# Shaping a minibinder against an MmcQ/YjbR family protein

The target is an MmcQ/YjbR family DNA-binding protein from Bacillota. Its site consists mostly of loops and strands that present aromatic side chains among charged and polar ones. All structures and binding outcomes here come from computation, and none from measurement.

Target sequence: MGAPGKSQRERVADYALEVYGTEPEYLWENDPSGVFRHPASKKWYSIVMNVSRERLGLEGPGSVEILNVKCGPLLAGSLLEQKGFLPAYHMSKGNWVSVLLDGTLEDGEIFPLLDLSYENVSPKARRRSKKEDAEER

Starting binder, 83 residues: MSLLEKVYELAEKLSEKVDGVIIGYTKDSIGHAFQKFDGTTEAEIISTEPDVSKLSPEAQEIVKEIVKLMKEIEKELEKEEEQ

Co-folded model of the target and the binder:
């Protein structure tokens, strides 16, 4: 059960703020697409969008929120065999997948993918800094 | 097929040639953004010329067509308000 009164999209944004210190950027006034940008590399590590079910190839009327995450081609192929994942919407399908934010997946299944996406766009020097942190005291 | 649907179709095609594409459409405006594979991004509200210099020729043509259609959409919205 997620936080009462918050959508899964809102809980994703809360996680990104708490864990990465980033808030979604809205490129255009009143457009609901939120861009999550890595603070060091400036690359997009995730994008949340509201998209019609029809454009996603889903049954039923209306729209749904999705989270695009960059996971690389090996994991992307595996994830697409599971519920809650779609071919990346308007993102490179060899690198990204779209994750339904409609409760099909629990937050605990989504957040690790967001972590992976964040790390996939991190500067290479950060990995050496993590190793240096481990050498302490 | 509407002009907006053509823009969305072109965005899907462009996503095969860049890292990712975002189309923003509101009641007053339309915009696009894309991230190149090297991680640099272009984000434009209506019709300004993005830097396409690192894109394949095919991707450059897709971006140009997207910009052209977005200008047409803007003109049609303005024309309808005048009526």
């Amino acid at each position: 059960m997620g936080a009462p009164g918050k959508s899964q999209r809102e809980r994703v944004a809360d996680y990104a703020l708490e864990v990465y210190g980033t808030e979604p950027e809205y490129l255009w006034e009143n457009d609901p697409s939120g861009v999550f940008r890595h603070p060091a590399s400036k690359k997009w590590y995730s994008i949340v969008m509201n998209v019609s079910r029809e454009r996603l190839g889903l049954e039923g009327p209306g729209s749904v929120e999705i989270l695009n995450v960059k996971c690389g081609p090996l994991l992307a192929g595996s994830l697409l065999e599971q519920k809650g994942f779609l071919p990346a919407y308007h993102m490179s399908k060899g690198n990204w997948v779209s994750v339904l934010l409609d409760g099909t997946l629990e937050d605990g299944e989504i957040f690790p993918l967001l972590d992976l996406s964040y790390e996939n766009v991190s500067p290479k020097a950060r990995r050496r800094s993590k190793k240096e942190d481990a050498e302490e005291r | 097929m509407s002009l907006l649907e053509k823009v969305y179709e072109l965005a899907e095609k462009l996503s095969e040639k860049v890292d990712g594409v975002i189309i923003g459409y509101t009641k007053d405006s339309i915009g696009h953004a894309f991230q190149k594979f090297d991680g640099t991004t272009e984000a434009e509200i209506i019709s300004t010329e993005p830097d396409v210099s690192k894109l394949s020729p095919e991707a450059q043509e897709i971006v140009k067509e997207i910009v052209k259609l977005m200008k047409e959409i803007e003109k049609e919205l303005e024309k309808e308000e005048e009526q």

The binder's first helix lies against target His90. Its first strand makes backbone hydrogen bonds with target Ser92, His90 and Asp31, and its second strand meets target Trp28 and Trp44. Each variant is built on the running best and compared with it.

## The first helix and the contacts around target Trp44

With E12D/I45S, the modelled interface improves, and this variant becomes the running best. Binder Glu12 rests against target His90 and forms a salt bridge with target Lys93, whereas the shorter Asp12 only grazes them. Binder Ser45 gives up most of isoleucine's contact with target Trp28, while binder Gln35 gains contact with target Lys43. These mostly lighter contacts do not readily explain the gain.

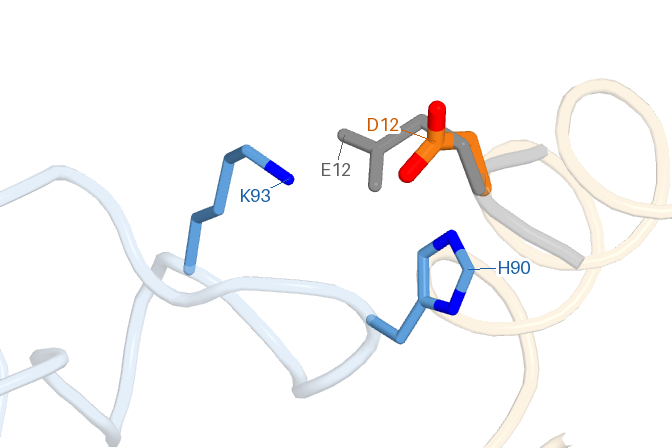
E12D beside target His90 and Lys93, with the old side chain gray, the new one orange and target residues blue. Here and below, any dashes link polar atoms that lie close in one sampled model; the text follows the consensus of the predictions, so the two can differ.

Q35E/F37L is predicted to destabilize the complex greatly. Binder Glu35 keeps glutamine's contacts, including the hydrogen bond to the backbone of target Trp44, but Leu37 loses phenylalanine's contact with target Ser92. Either the added charge or the missing ring could be responsible.

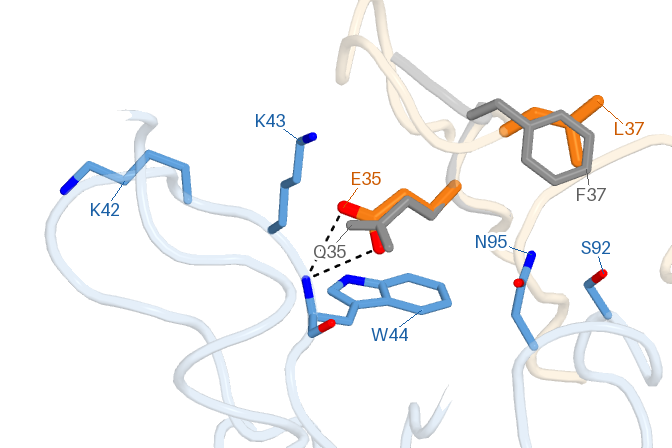
Q35E/F37L with target Lys42, Lys43, Trp44, Ser92 and Asn95.

H32F/Q35L is predicted to bind far worse. Binder position 32 only brushes target Trp28 with either ring. Leu35 still meets target Trp44, but its hydrocarbon side chain cannot form the hydrogen bond, a plausible cost. Its contact with target Lys43 also goes, as do those of binder Ala33 with target Trp44 and binder Phe37 with target Ser92.

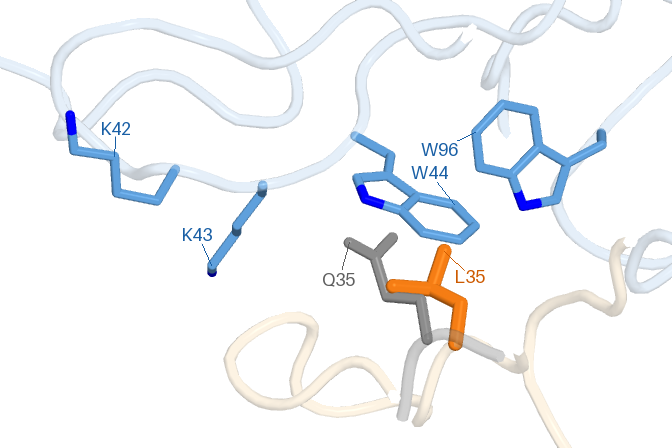
Q35L near target Lys42, Lys43, Trp44 and Trp96.

With Y8E, the modelled interaction gets weaker. Binder Tyr8 lies against target Arg55 and His90. Glu8 adds hydrogen bonds to target Tyr89 and His90 but loses the packing against His90, and binder Thr26 shifts from target Asn30 and Asp31 to Trp28. The new polar bonds apparently do not make up for the ring.

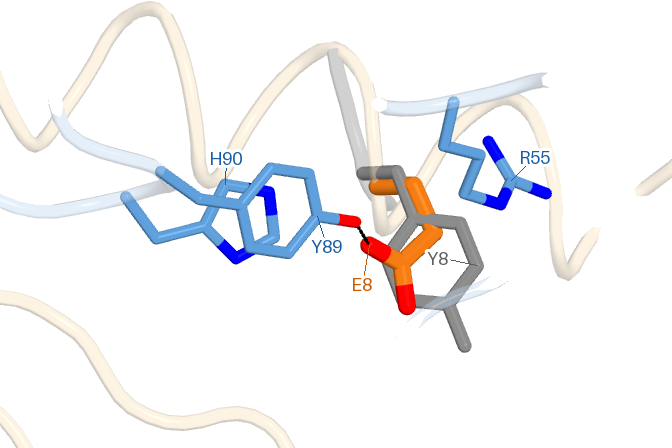
Y8E with target Arg55, Tyr89 and His90.

The reversion D12E leaves predicted binding about the same, so Asp12 stays. The longer side chain regains close contact with target His90 and the salt bridge to target Lys93, to no evident benefit. This suggests that the earlier gain comes from I45S.

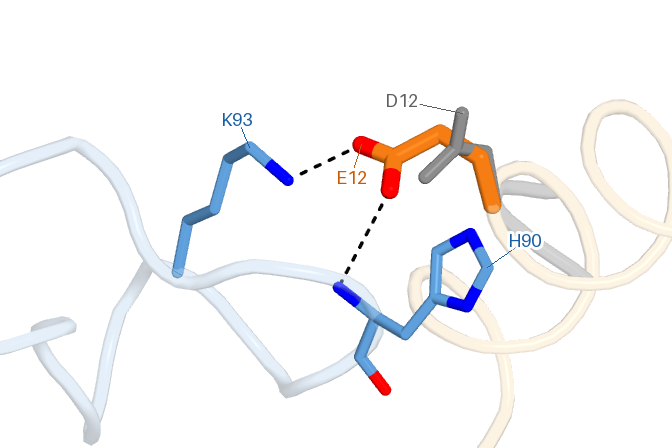
D12E beside target His90 and Lys93.

## The first strand and its neighbors

Under I22V/T26V, the modelled interface deteriorates sharply. In the running best, binder Ile22 sits among target Trp28, Trp44, Ile47 and Met49, and binder Thr26 meets target Asn30 and Asp31. The changes trim a hydrophobic side chain and remove a hydroxyl beside polar partners, but the variant cannot be placed reliably, so its contacts are unknown.

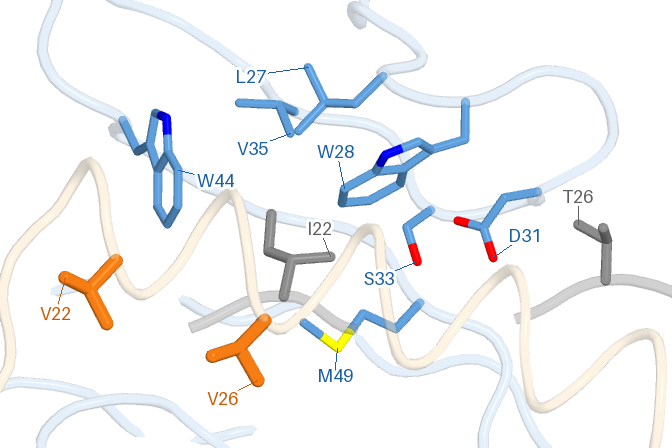
I22V/T26V laid onto the running best's pose, near target Trp28, Asp31, Trp44 and Met49.

V21S is predicted to bind far worse, with no dependable placement on the target. Binder Val21 bonds to target His90 backbone to backbone, which serine could also do. Valine's branched, nonpolar side chain favors strands, so it may hold this backbone in position.

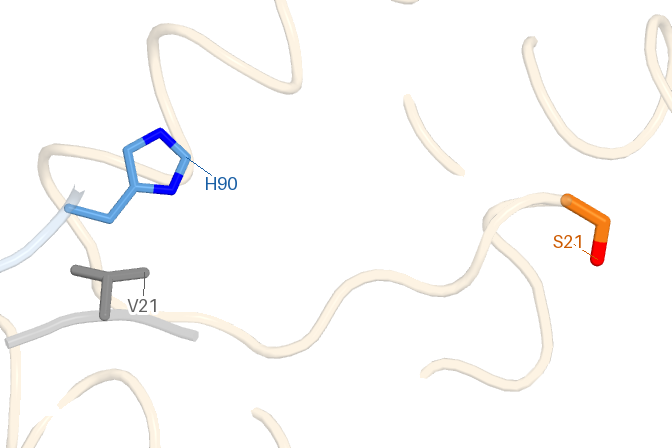
V21S superposed on the running best's pose, beside target His90.

For Y8E/I23V, the modelled interaction gets much weaker. Binder Glu8 now forms a salt bridge with target Arg55, Val23 remains as marginal to the interface as Ile23, and Thr26 loses contact with target Asn30. Since Y8E alone costs less, I23V probably adds harm, perhaps through the binder's own packing.

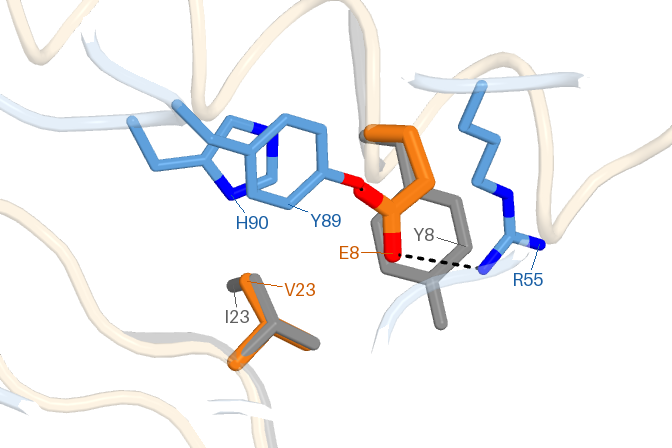
Y8E/I23V with target Arg55, Tyr89 and His90.

D12V/D19Q is predicted to destabilize the complex severely, leaving the binder's position uncertain. Binder Asp12 has little contact to lose, but Asp19 forms a salt bridge with target Lys70 and hydrogen bonds with target Trp96 and Ser92. Glutamine is longer and uncharged, a likely problem, although the two changes are not separated.

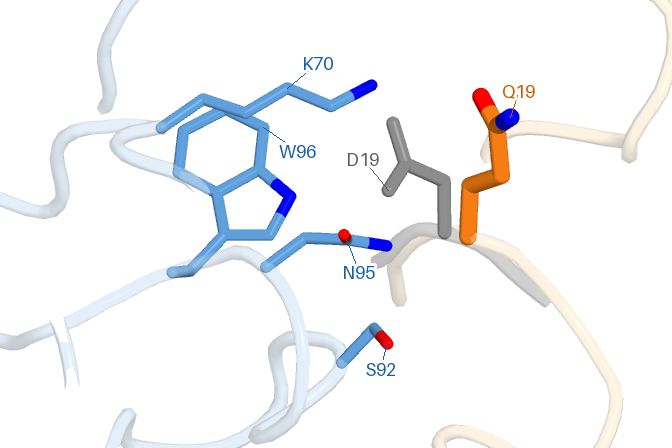
D19Q overlaid on the running best's pose, among target Lys70, Ser92, Asn95 and Trp96.

## The sheet facing target Trp28 and Trp44

With G31I, the modelled interface deteriorates greatly. Isoleucine reaches target Trp28, which glycine hardly meets, but binder Tyr25 and Thr26 lose their contacts with the target's Asn30–Asp31 loop. The added bulk seems to displace the neighboring strand from that loop.

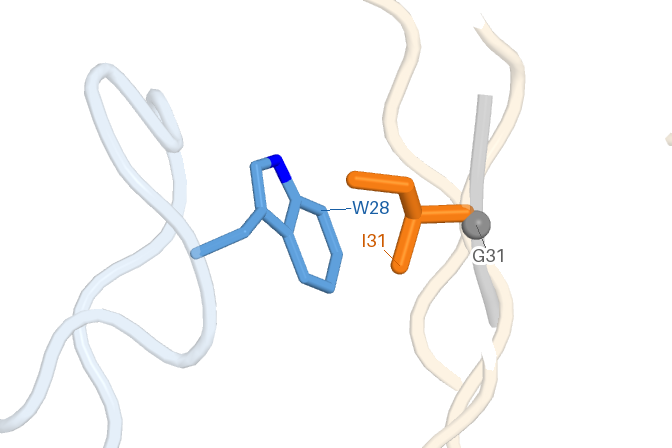
G31I beside target Trp28.

I22V alone makes little difference to predicted binding and is not kept. Valine loses target Met49 but still reaches Trp28, Trp44 and Ile47. The large loss with I22V/T26V therefore points to T26V, or to the combination.

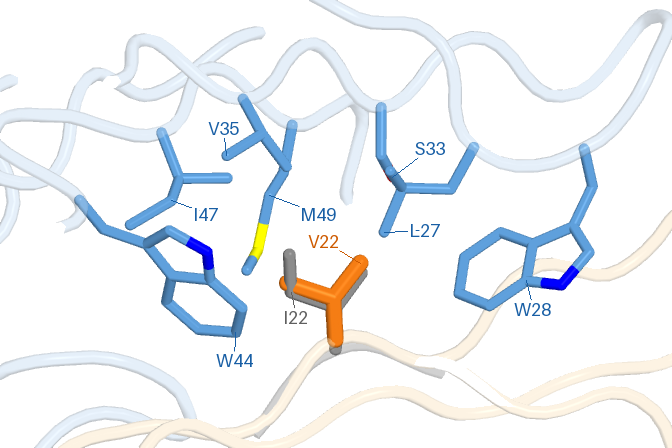
I22V among target Trp28, Trp44, Ile47 and Met49.

The variant A33M/F34Y is predicted to bind worse. Binder Ala33 fits against target Trp28 and Trp44, whereas methionine trades Trp28 for Leu27. Binder position 34 stays peripheral, and Gln35 loses contact with target Lys43. A small residue may suit the space by the tryptophans, though F34Y could contribute.

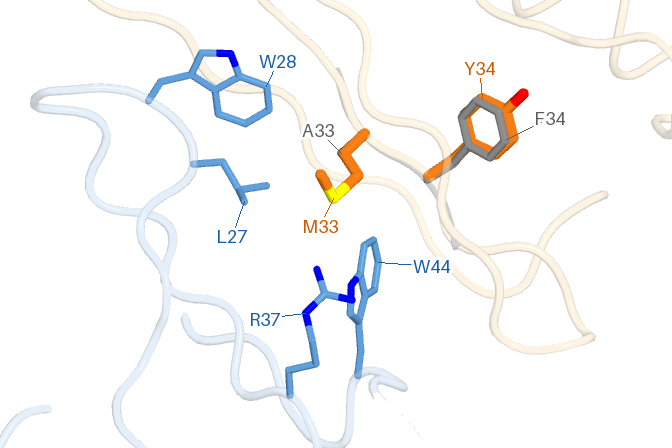
A33M/F34Y with target Leu27, Trp28, Arg37 and Trp44.

Y25F/F34L weakens the modelled interaction. Binder position 25 keeps its backbone hydrogen bond to target Asp31, and position 34 still only skims target Trp44. The cost may be indirect: binder Thr26 loses target Asn30 and Asp31, and Gln35 loses target Lys43, although binder Thr41 gains a hydrogen bond to target Arg37.

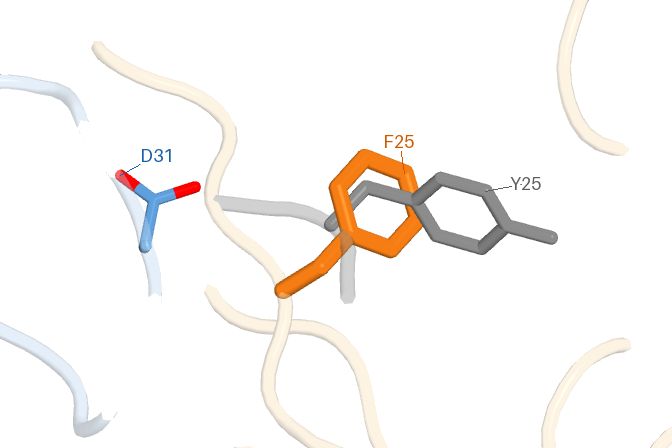
Y25F beside target Asp31.

H32I/Q35R is predicted to bind much worse, and no trustworthy arrangement emerges. Binder His32 has little target contact, while Gln35 lies against target Lys43 and Trp44. A long, positive arginine may be unwelcome near that lysine, but H32I cannot be excluded.

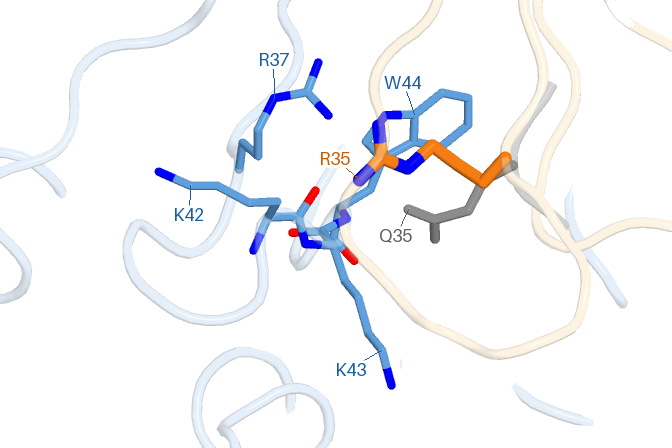
Q35R laid onto the running best's pose, near target Arg37, Lys42, Lys43 and Trp44.

With V21K/G24S, the modelled interaction gets far weaker, and the binder has no settled position. Replacing binder Val21 may again disturb the strand that pairs with target His90. Serine also adds bulk where binder Gly24 just grazes target Trp28 and Asp31.

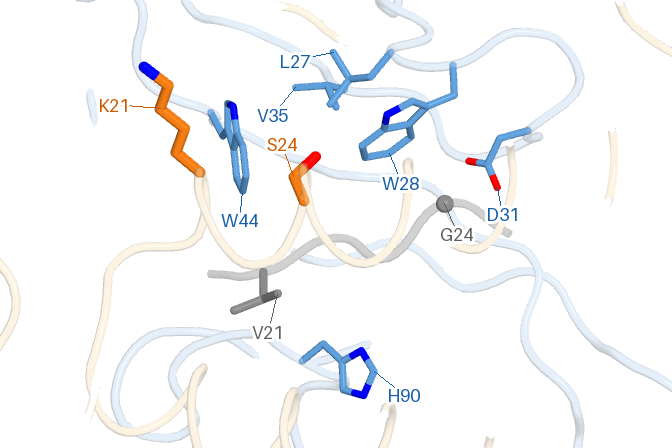
V21K/G24S superposed on the running best's pose, with target Trp28, Asp31, Trp44 and His90.

D12H/Q35A is predicted to destabilize the complex heavily, and its contacts cannot be assigned. Alanine lacks the amide through which binder Gln35 bonds to the backbone of target Trp44. That seems a likelier cause than replacing the lightly engaged Asp12, but neither change is tested alone.

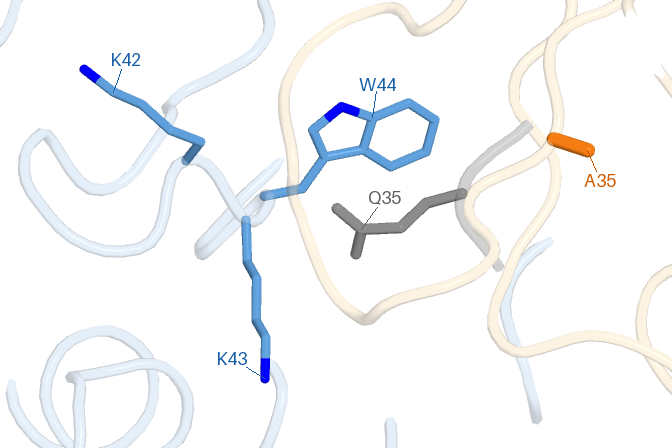
Q35A overlaid on the running best's pose, beside target Lys42, Lys43 and Trp44.

With H32L, the modelled interaction gets stronger, and the change joins the running best. Leucine, like histidine, only brushes target Trp28, while binder Asp12 settles against target His90. The local contacts do not explain the gain; leucine may help the binder's own packing.

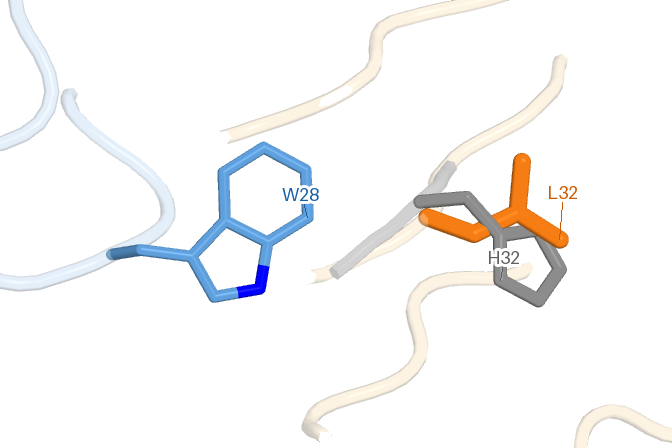
H32L beside target Trp28.

K36A leaves the modelled interaction essentially unchanged and is not carried forward. Neither lysine nor alanine makes lasting contact with the target from this position in the binder's second strand.

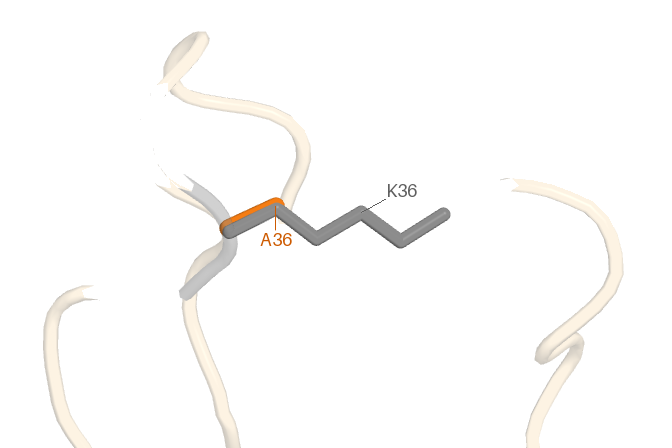
K36A, with no target residue near enough to draw.

## The interface as a whole

The best design overall carries E12D/H32L/I45S and is predicted to bind far better than the start. Its interface is modelled with confidence, and in it binder Asp12 forms a salt bridge with target Lys93.

Final sequence: MSLLEKVYELADKLSEKVDGVIIGYTKDSIGLAFQKFDGTTEAESISTEPDVSKLSPEAQEIVKEIVKLMKEIEKELEKEEEQ

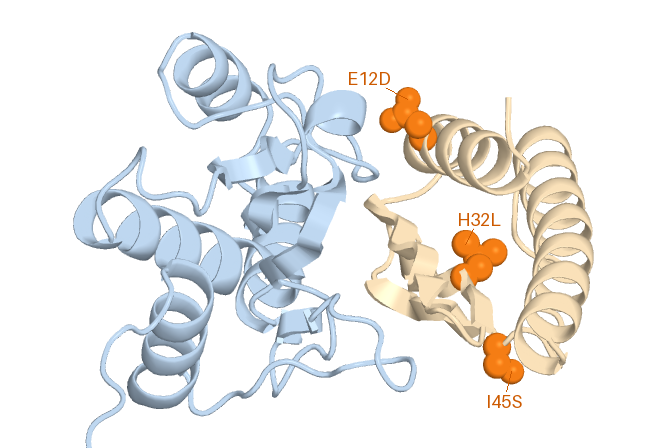
The final complex, with the target pale blue, the binder pale orange and side chains that differ from the start as orange spheres.

The predictions favor a binder whose first strand stays anchored along the target's loops. That means acidic Asp19 by target Lys70 and Trp96, strand-forming Val21 by target His90, isoleucine or valine at 22 against the hydrophobic patch, and polar Thr26 by target Asn30 and Asp31. Around this strand, they favor aromatic Tyr8 against target Arg55 and His90, small Gly31 and Ala33 near target Trp28, the neutral amide of Gln35 at target Trp44, and Phe37 by target Ser92. The evidence for binder positions 19, 26, 33, 35 and 37 comes only from paired changes.

At the binder's margins, the predictions favor leucine at 32 and apparently serine at 45, and accept either acid at 12 and lysine or alanine at 36. They argue against glutamate at 8, polar residues at 21, bulk at 31, and new contacts gained at the expense of those along the first strand.